Minibinder designs against Chlamydia trachomatis uL16

The target is large ribosomal subunit protein uL16 from Chlamydia trachomatis serovar D.

Target sequence: MLMPKRTKFRKQQKGQFAGLSKGATFVDFGEFGMQTLERGWITSRQIEACRVAINRYLKRKGKVWIRVFPDKSVTKKPAETRMGKGKGAPDHWVVVVRPGRILFEVANVSKEDAQDALRRAAAKLGIRTRFVKRVERV

Starting binder sequence: EEMSLEELVREYLRSAMEMQRAEDEGEEPDPELIERIRSLYDRMEQHMEEQGDDDINEFTLKFLRRQ

Predicted structure:
Amino acid sequence: MLMPKRTKFRKQQKGQFAGLSKGATFVDFGEFGMQTLERGWITSRQIEACRVAINRYLKRKGKVWIRVFPDKSVTKKPAETRMGKGKGAPDHWVVVVRPGRILFEVANVSKEDAQDALRRAAAKLGIRTRFVKRVERV
Amino acid sequence: EEMSLEELVREYLRSAMEMQRAEDEGEEPDPELIERIRSLYDRMEQHMEEQGDDDINEFTLKFLRRQ
């Protein structure tokens, strides 16, 4: 009789470092950055929304770097092969990110302004992110 | 020899996506590539300020979508 039947909470420390981004985990160009905490796909439309949100908040006083560029096309499934060839017309573009990836960087602004600007941008993405500061690696 | 804004954007995007590819594969980007990206960004920024244009990232994203 030893029967613990509860299974709904026994794993909470699983793999939080599994599938981490292999690169782009440091702020390289600016002073502050937005780092994803989740794996996901980010569309070009979402990146544009982030750009707009950051610029609207910073009012062009800071510098902004985009660190992810949509390099994966997503096509419509219906091209299932009149001949099975020819990649159907791209419907939109995405970039795949993993936890740890830097998505945007900013500079020439206060820490508080950077935090607020990047928080507004993160709201456009639907994945969890955190604010990071560049660290010297020399 | 001065590069046009369009040429700068093309080289910037090519270099930035090359860096992205290396980072996605776990490779360390060549330090020369990083410095090239910094230089291209600064040159685009200077070009855009002289023309009173919007922002550099708006222009680069519009260029990317034309592909």
């Amino acid at each position: 009789m030893l029967m613990p039947k509860r299974t709904k909470f026994r794993k909470q420390q699983k793999g939080q470092f599994a599938g981490l981004s292999k690169g782009a985990t440091f702020v390289d160009f600016g002073e502050f950055g937005m780092q994803t905490l989740e794996r996901g796909w980010i569309t070009s439309r979402q990146i544009e929304a982030c750009r707009v949100a950051i610029n609207r908040y910073l009012k062009r006083k800071g510098k902004v770097w985009i660190r992810v560029f949509p390099d994966k096309s997503v096509t419509k499934k219906p091209a299932e092969t009149r001949m099975g060839k020819g990649k159907g017309a791209p419907d939109h573009w995405v970039v795949v990110v993993r936890p740890g990836r830097i998505l945007f960087e900013v500079a020439n602004v206060s820490k508080e302004d950077a935090q607020d600007a990047l928080r507004r941008a993160a709201a456009k993405l639907g994945i969890r992110t955190r604010f990071v500061k560049r660290v010297e690696r020399v | 020899e001065e590069m046009s804004l369009e040429e700068l954007v093309r080289e910037y995007l090519r270099s930035a996506m090359e860096m992205q590819r290396a980072e996605d594969e776990g490779e360390e980007p060549d330090p020369e590539l990083i410095e090239r990206i910094r230089s291209l960004y600064d040159r685009m920024e200077q070009h855009m300020e002289e023309q009173g244009d919007d922002d550099i990232n708006e222009f680069t994203l519009k260029f990317l979508r034309r592909q």

All structures and binding outcomes here are computed predictions, and none is measured in an experiment.

Design 1. The starting binder is the first template, the best design so far, and it receives E58K in helix 3. Predicted affinity for the target is similar. Both glutamate and lysine rest against target R51, so this contact seems to tolerate a charge reversal, perhaps because both side chains are long and flexible. The template keeps E58.

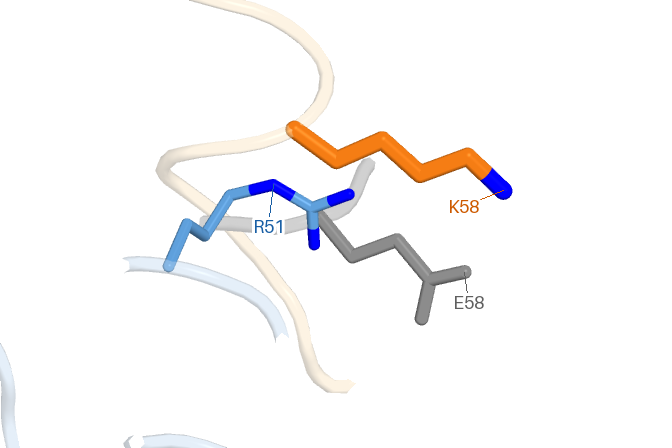
E58K beside target R51, with the old side chain in gray, the new one in orange and the target in blue. Throughout, dashed lines are the polar contacts of just the one model drawn; the text goes by what most predictions agree on, which may be fewer bonds.

Design 2. Once A16Q, M17F, R38K and R65Q are made, the binder is expected to grip the target more tightly than the template does. In helix 1, Q16 still meets target F69, and F17 takes over the methionine's contacts with target F69 and D71. In helix 2, K38 stays against target F29 but lacks the arginine's hydrogen bond to the backbone of target D28. In helix 3, Q65 gives up a marginal contact with target E48. Larger side chains may cover the target's F69 ring better, although no single replacement can take the credit. This design becomes the template.

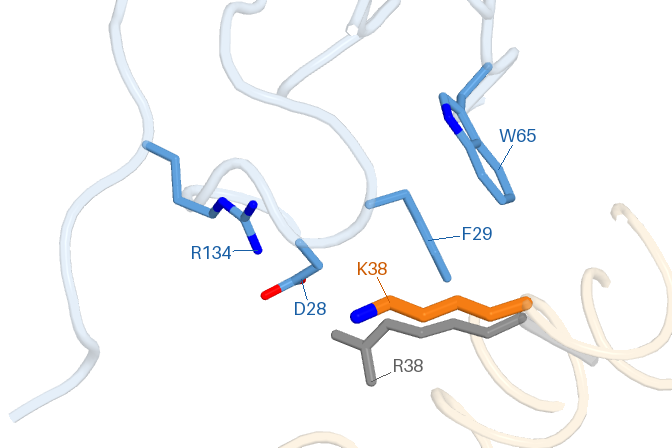
R38K with target D28, F29, W65 and R134.

Design 3. For E23L with N57Q, the modelled result is parity with the template in binding. L23 in helix 1 lies against target G23, A24 and R101. It loses the glutamate's salt bridge to target R67 and a backbone hydrogen bond to G23, but also removes a negative charge near target D28, so the effects may cancel. In helix 3, Q57 preserves the asparagine's contacts with target R51 and I66 and its hydrogen bond to the backbone of target V64. Neither replacement is kept.

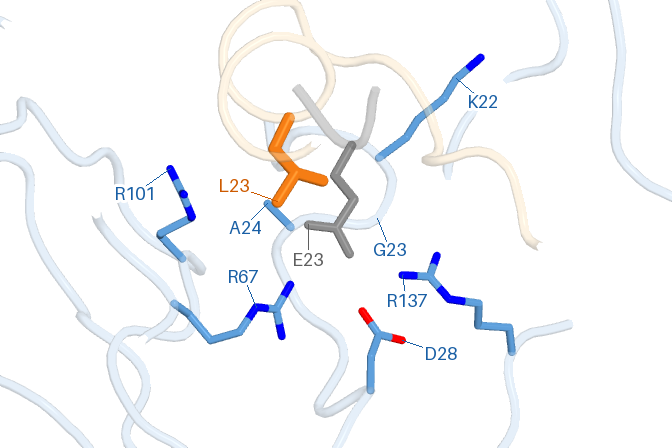
E23L among target residues including G23, A24, D28, R67 and R101.

Design 4. Against the template, Q20W in helix 1 is predicted to lose on binding. The glutamine forms hydrogen bonds to target D71 and the backbone of target F69. Tryptophan trades these for one to the backbone of target I66 and spreads over target L2, R67, V68 and F69. Meanwhile binder L13 and Q16 come away from F69, and binder F17 from D71. The bulky indole appears to spoil both a polar fit and its neighbors' packing. Q20 stays.

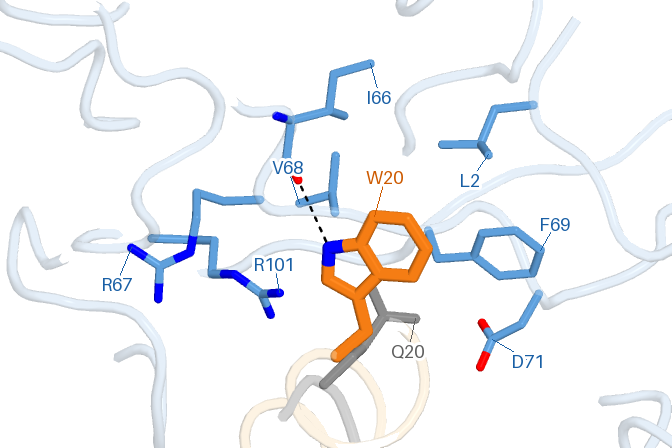
Q20W with target L2, I66, R67, V68, F69, D71 and R101.

Design 5. Given Q16M, F17I, M19Y and Y41A, computed binding drops. M16 maintains contact with target F69, but I17 only grazes that ring. Y19 keeps the methionine's contact with target F29 and adds hydrogen bonds to target D28 and R67. In helix 2, A41 still meets target W65 but loses the tyrosine's contact with target K63 and its bond to the V64 backbone. Removing the rings at binder positions 17 and 41 may cost more than the new bonds return. The template is unchanged.

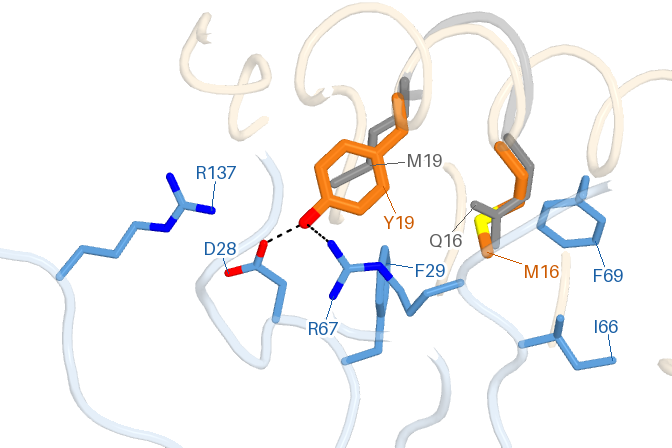
M19Y and Q16M near target residues including D28, F29, R67 and F69.

Design 6. The pair Y41H and E58D is unfavorable for predicted binding. Of the tyrosine's partners, H41 retains only target W65, and binder E45 loses its salt bridge to target K63. D58 gains a salt bridge to target R51 but brings its negative charge close to target E48. Reduced packing or this repulsion could be responsible, and this design cannot separate them. Both replacements are dropped.

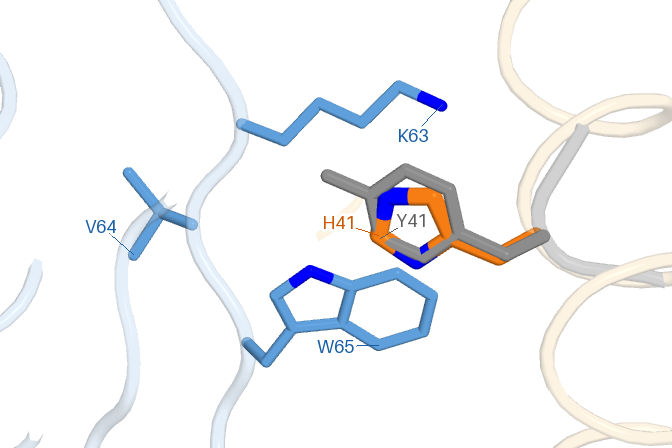
Y41H with target K63, V64 and W65.

Design 7. With M19L in helix 1 and E35Q in helix 2, predicted affinity is slightly higher than the template's. Leucine sits against target F29 as methionine does, and position 35 has no lasting contact with the target before or after. Elsewhere, binder F17 reaches target P70, binder E23 pairs with target R101, and binder L61 meets target E48, while binder P29 leaves target R137. The small gain may reflect a subtle settling of the interface. Both replacements enter the template.

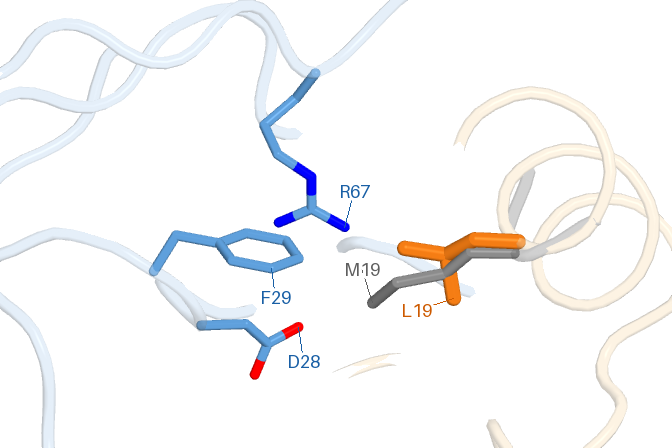
M19L with target D28, F29 and R67.

Design 8. Once F17Y and N57W are made, the binder is expected to hold the target far more loosely. Y17 keeps the contacts with target F69, P70 and D71 and adds a hydrogen bond to the P70 backbone. W57 still meets target R51 and I66 and bonds to the V64 backbone. These contacts do not explain so large a loss. However, binder E58, L61 and L64 part from target R51, I47 and P70, respectively, suggesting that the tryptophan may displace helix 3. The template stands.

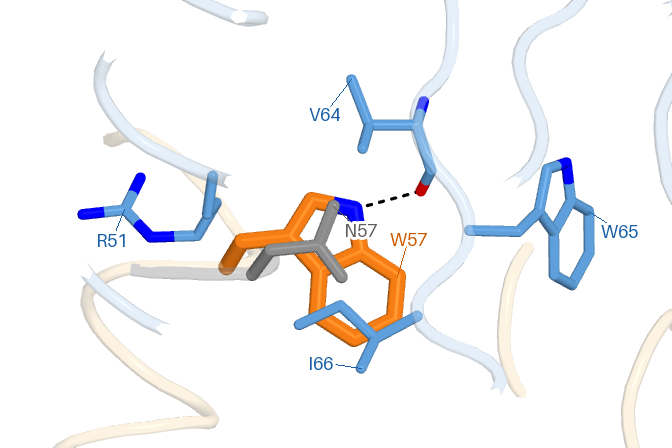
N57W with target R51, V64, W65 and I66.

Design 9. For F17V, Y41A, E45L and E58K together, the result is a large loss in modelled binding. V17 only brushes target F69 and D71, where phenylalanine covers both along with P70. A41 retains target W65 but loses K63 and V64. L45 in helix 2 cannot form the glutamate's salt bridge to target K63, while K58 remains against target R51. Since E58K alone is neutral in design 1, the other replacements are likelier causes, plausibly by thinning two packing sites at once. None is carried forward.

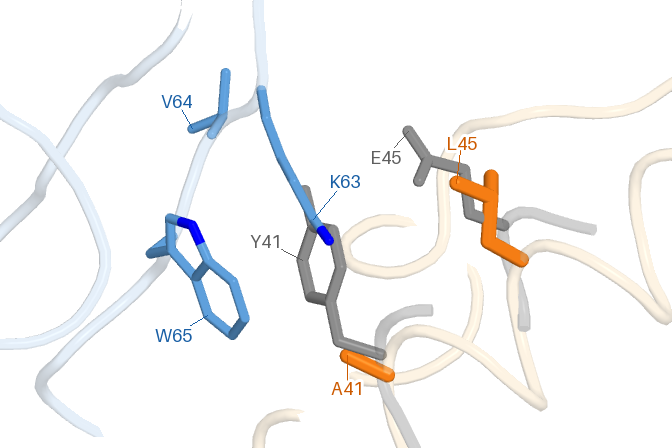
Y41A and E45L with target K63, V64 and W65.

Design 10. Against the template, the combination of F17V, Y41A, D42E and E58K is predicted to lose on binding. Again V17 hardly reaches target F69, A41 meets only target W65, and K58 stays on target R51. In helix 2, lengthening D42 to glutamate preserves the charge, yet the salt bridge to target K63 disappears. Designs 5, 9 and 10 all remove both binder rings, F17 and Y41, which suggests that at least one matters. The template is retained.

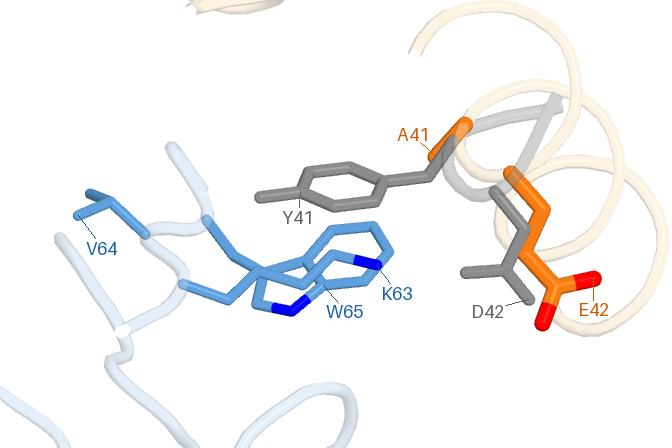
Y41A and D42E with target K63, V64 and W65.

Design 11. Given Q16W, K38W, Y41F and D55H, predicted binding falls steeply. In the template, Q16 touches target F69, K38 touches target F29, and Y41 lies along target K63, V64 and W65. D55, in the loop before helix 3, forms a salt bridge with target R51 and a hydrogen bond with target N55. The new binder cannot be placed reliably on the target, so its contacts are unknown. Crowding by two tryptophans and loss of the aspartate's charge are only possible explanations. The design is set aside.

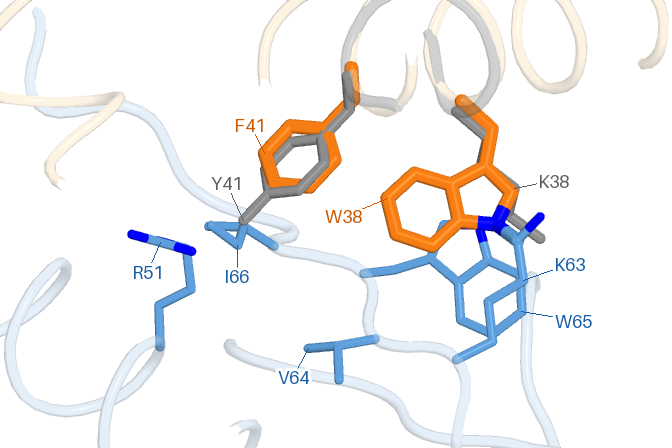
K38W and Y41F, with the old binder laid onto the new pose, near target R51, K63, V64, W65 and I66.

Design 12. I56V in helix 3 is favorable for predicted binding. Neither isoleucine nor valine makes a persistent contact with the target, and binder E45 loses its salt bridge to target K63, so the contacts do not explain the gain. The smaller side chain might adjust how the binder's helices fit together, and the E45 bridge appears dispensable. This design becomes the template.

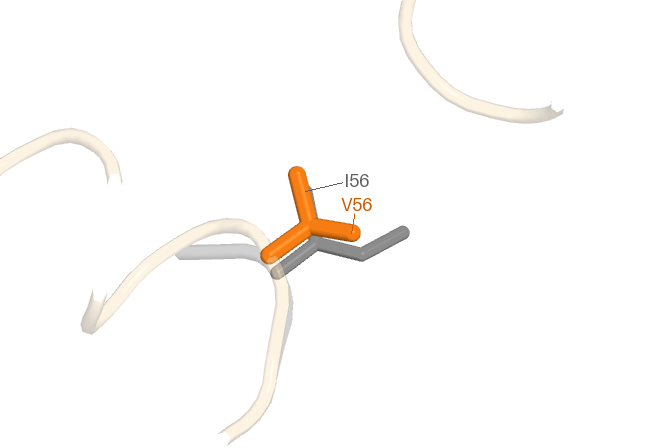
I56V, with no target residue near enough to be drawn.

Design 13. With Y41H alone, predicted affinity is similar to the template's. Histidine loses the hydrogen bond to the backbone of target V64 but stays against target K63 and W65, and binder E45 regains its bridge to K63. A ring that preserves this packing may therefore be enough. The result points toward E58D as the liability in design 6, although the template differs and H41 misses K63 there. Y41 is kept.

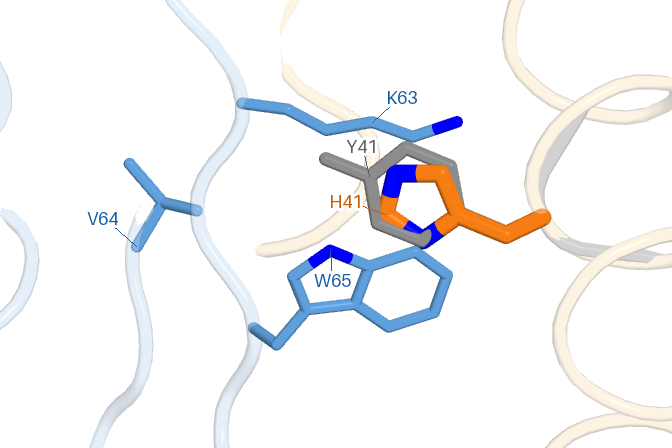
Y41H alongside target K63, V64 and W65.

Design 14. Once I34L is made in helix 2, the binder is expected to grip about as tightly as the template. Leucine keeps the isoleucine's contact with target F29 and adds target D28, while binder E23 shifts from target G23 and A24 to T25. Either aliphatic shape seems to suit the F29 ring. The template keeps I34.

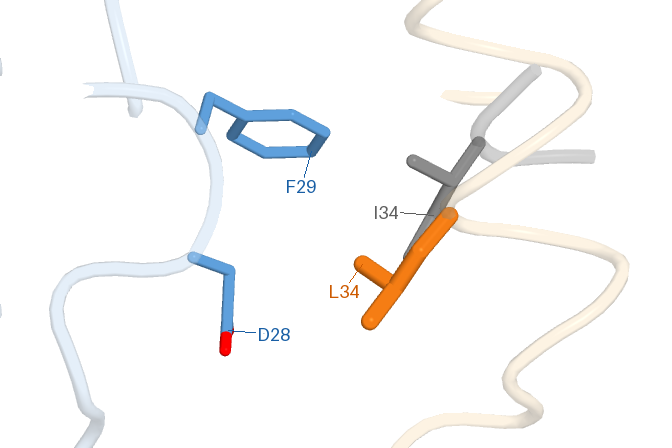
I34L with target D28 and F29.

The best overall is design 12, which carries A16Q, M17F, M19L, E35Q, R38K, I56V and R65Q. It is predicted to bind far better than the starting binder, and its interface is modelled with confidence.

Final binder sequence: EEMSLEELVREYLRSQFELQRAEDEGEEPDPELIQRIKSLYDRMEQHMEEQGDDDVNEFTLKFLQRQ

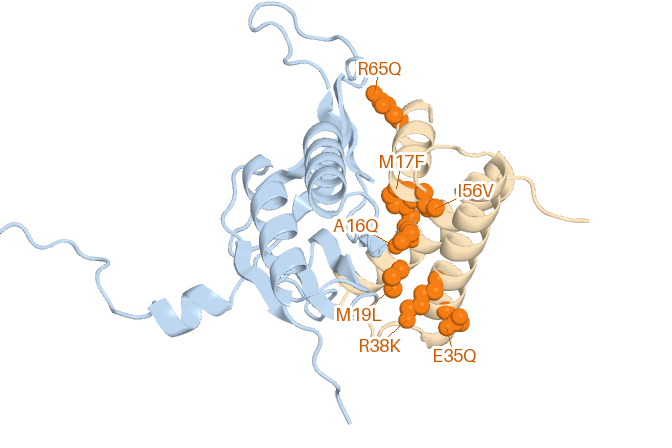
The final complex, with the target in pale blue, the binder in pale orange and side chains that differ from the start as orange spheres.

The predictions favor a binder that covers three aromatic residues of the target. Target F69 is met by binder L13, Q16, F17 and Q20, with phenylalanine at 17 in the best designs and a hydrogen-bonding glutamine preferred to tryptophan at 20. Target F29 takes the aliphatic surfaces of binder L19, I34, I37 and K38, and leucine also serves at 34. Target W65 and neighboring K63 suit a ring at binder position 41, either tyrosine or histidine.

Around these patches, the favored design sets acidic side chains against the target's basic ones: binder E23 with R67 and R101, binder D24 with R101, binder D42 with K63, and binder D55 with R51 and R60. An amide at binder position 57 bonds to the backbone of target V64, and binder L61 covers target I47 and I66.

The predictions argue against shrinking binder positions 17 and 41 together and against tryptophan at 20. Tryptophans at 16, 38 and 57 and aspartate at 58 are also suspect, though each appears only alongside other replacements. An added hydrogen bond or salt bridge is not enough to improve predicted binding when the surrounding packing is lost.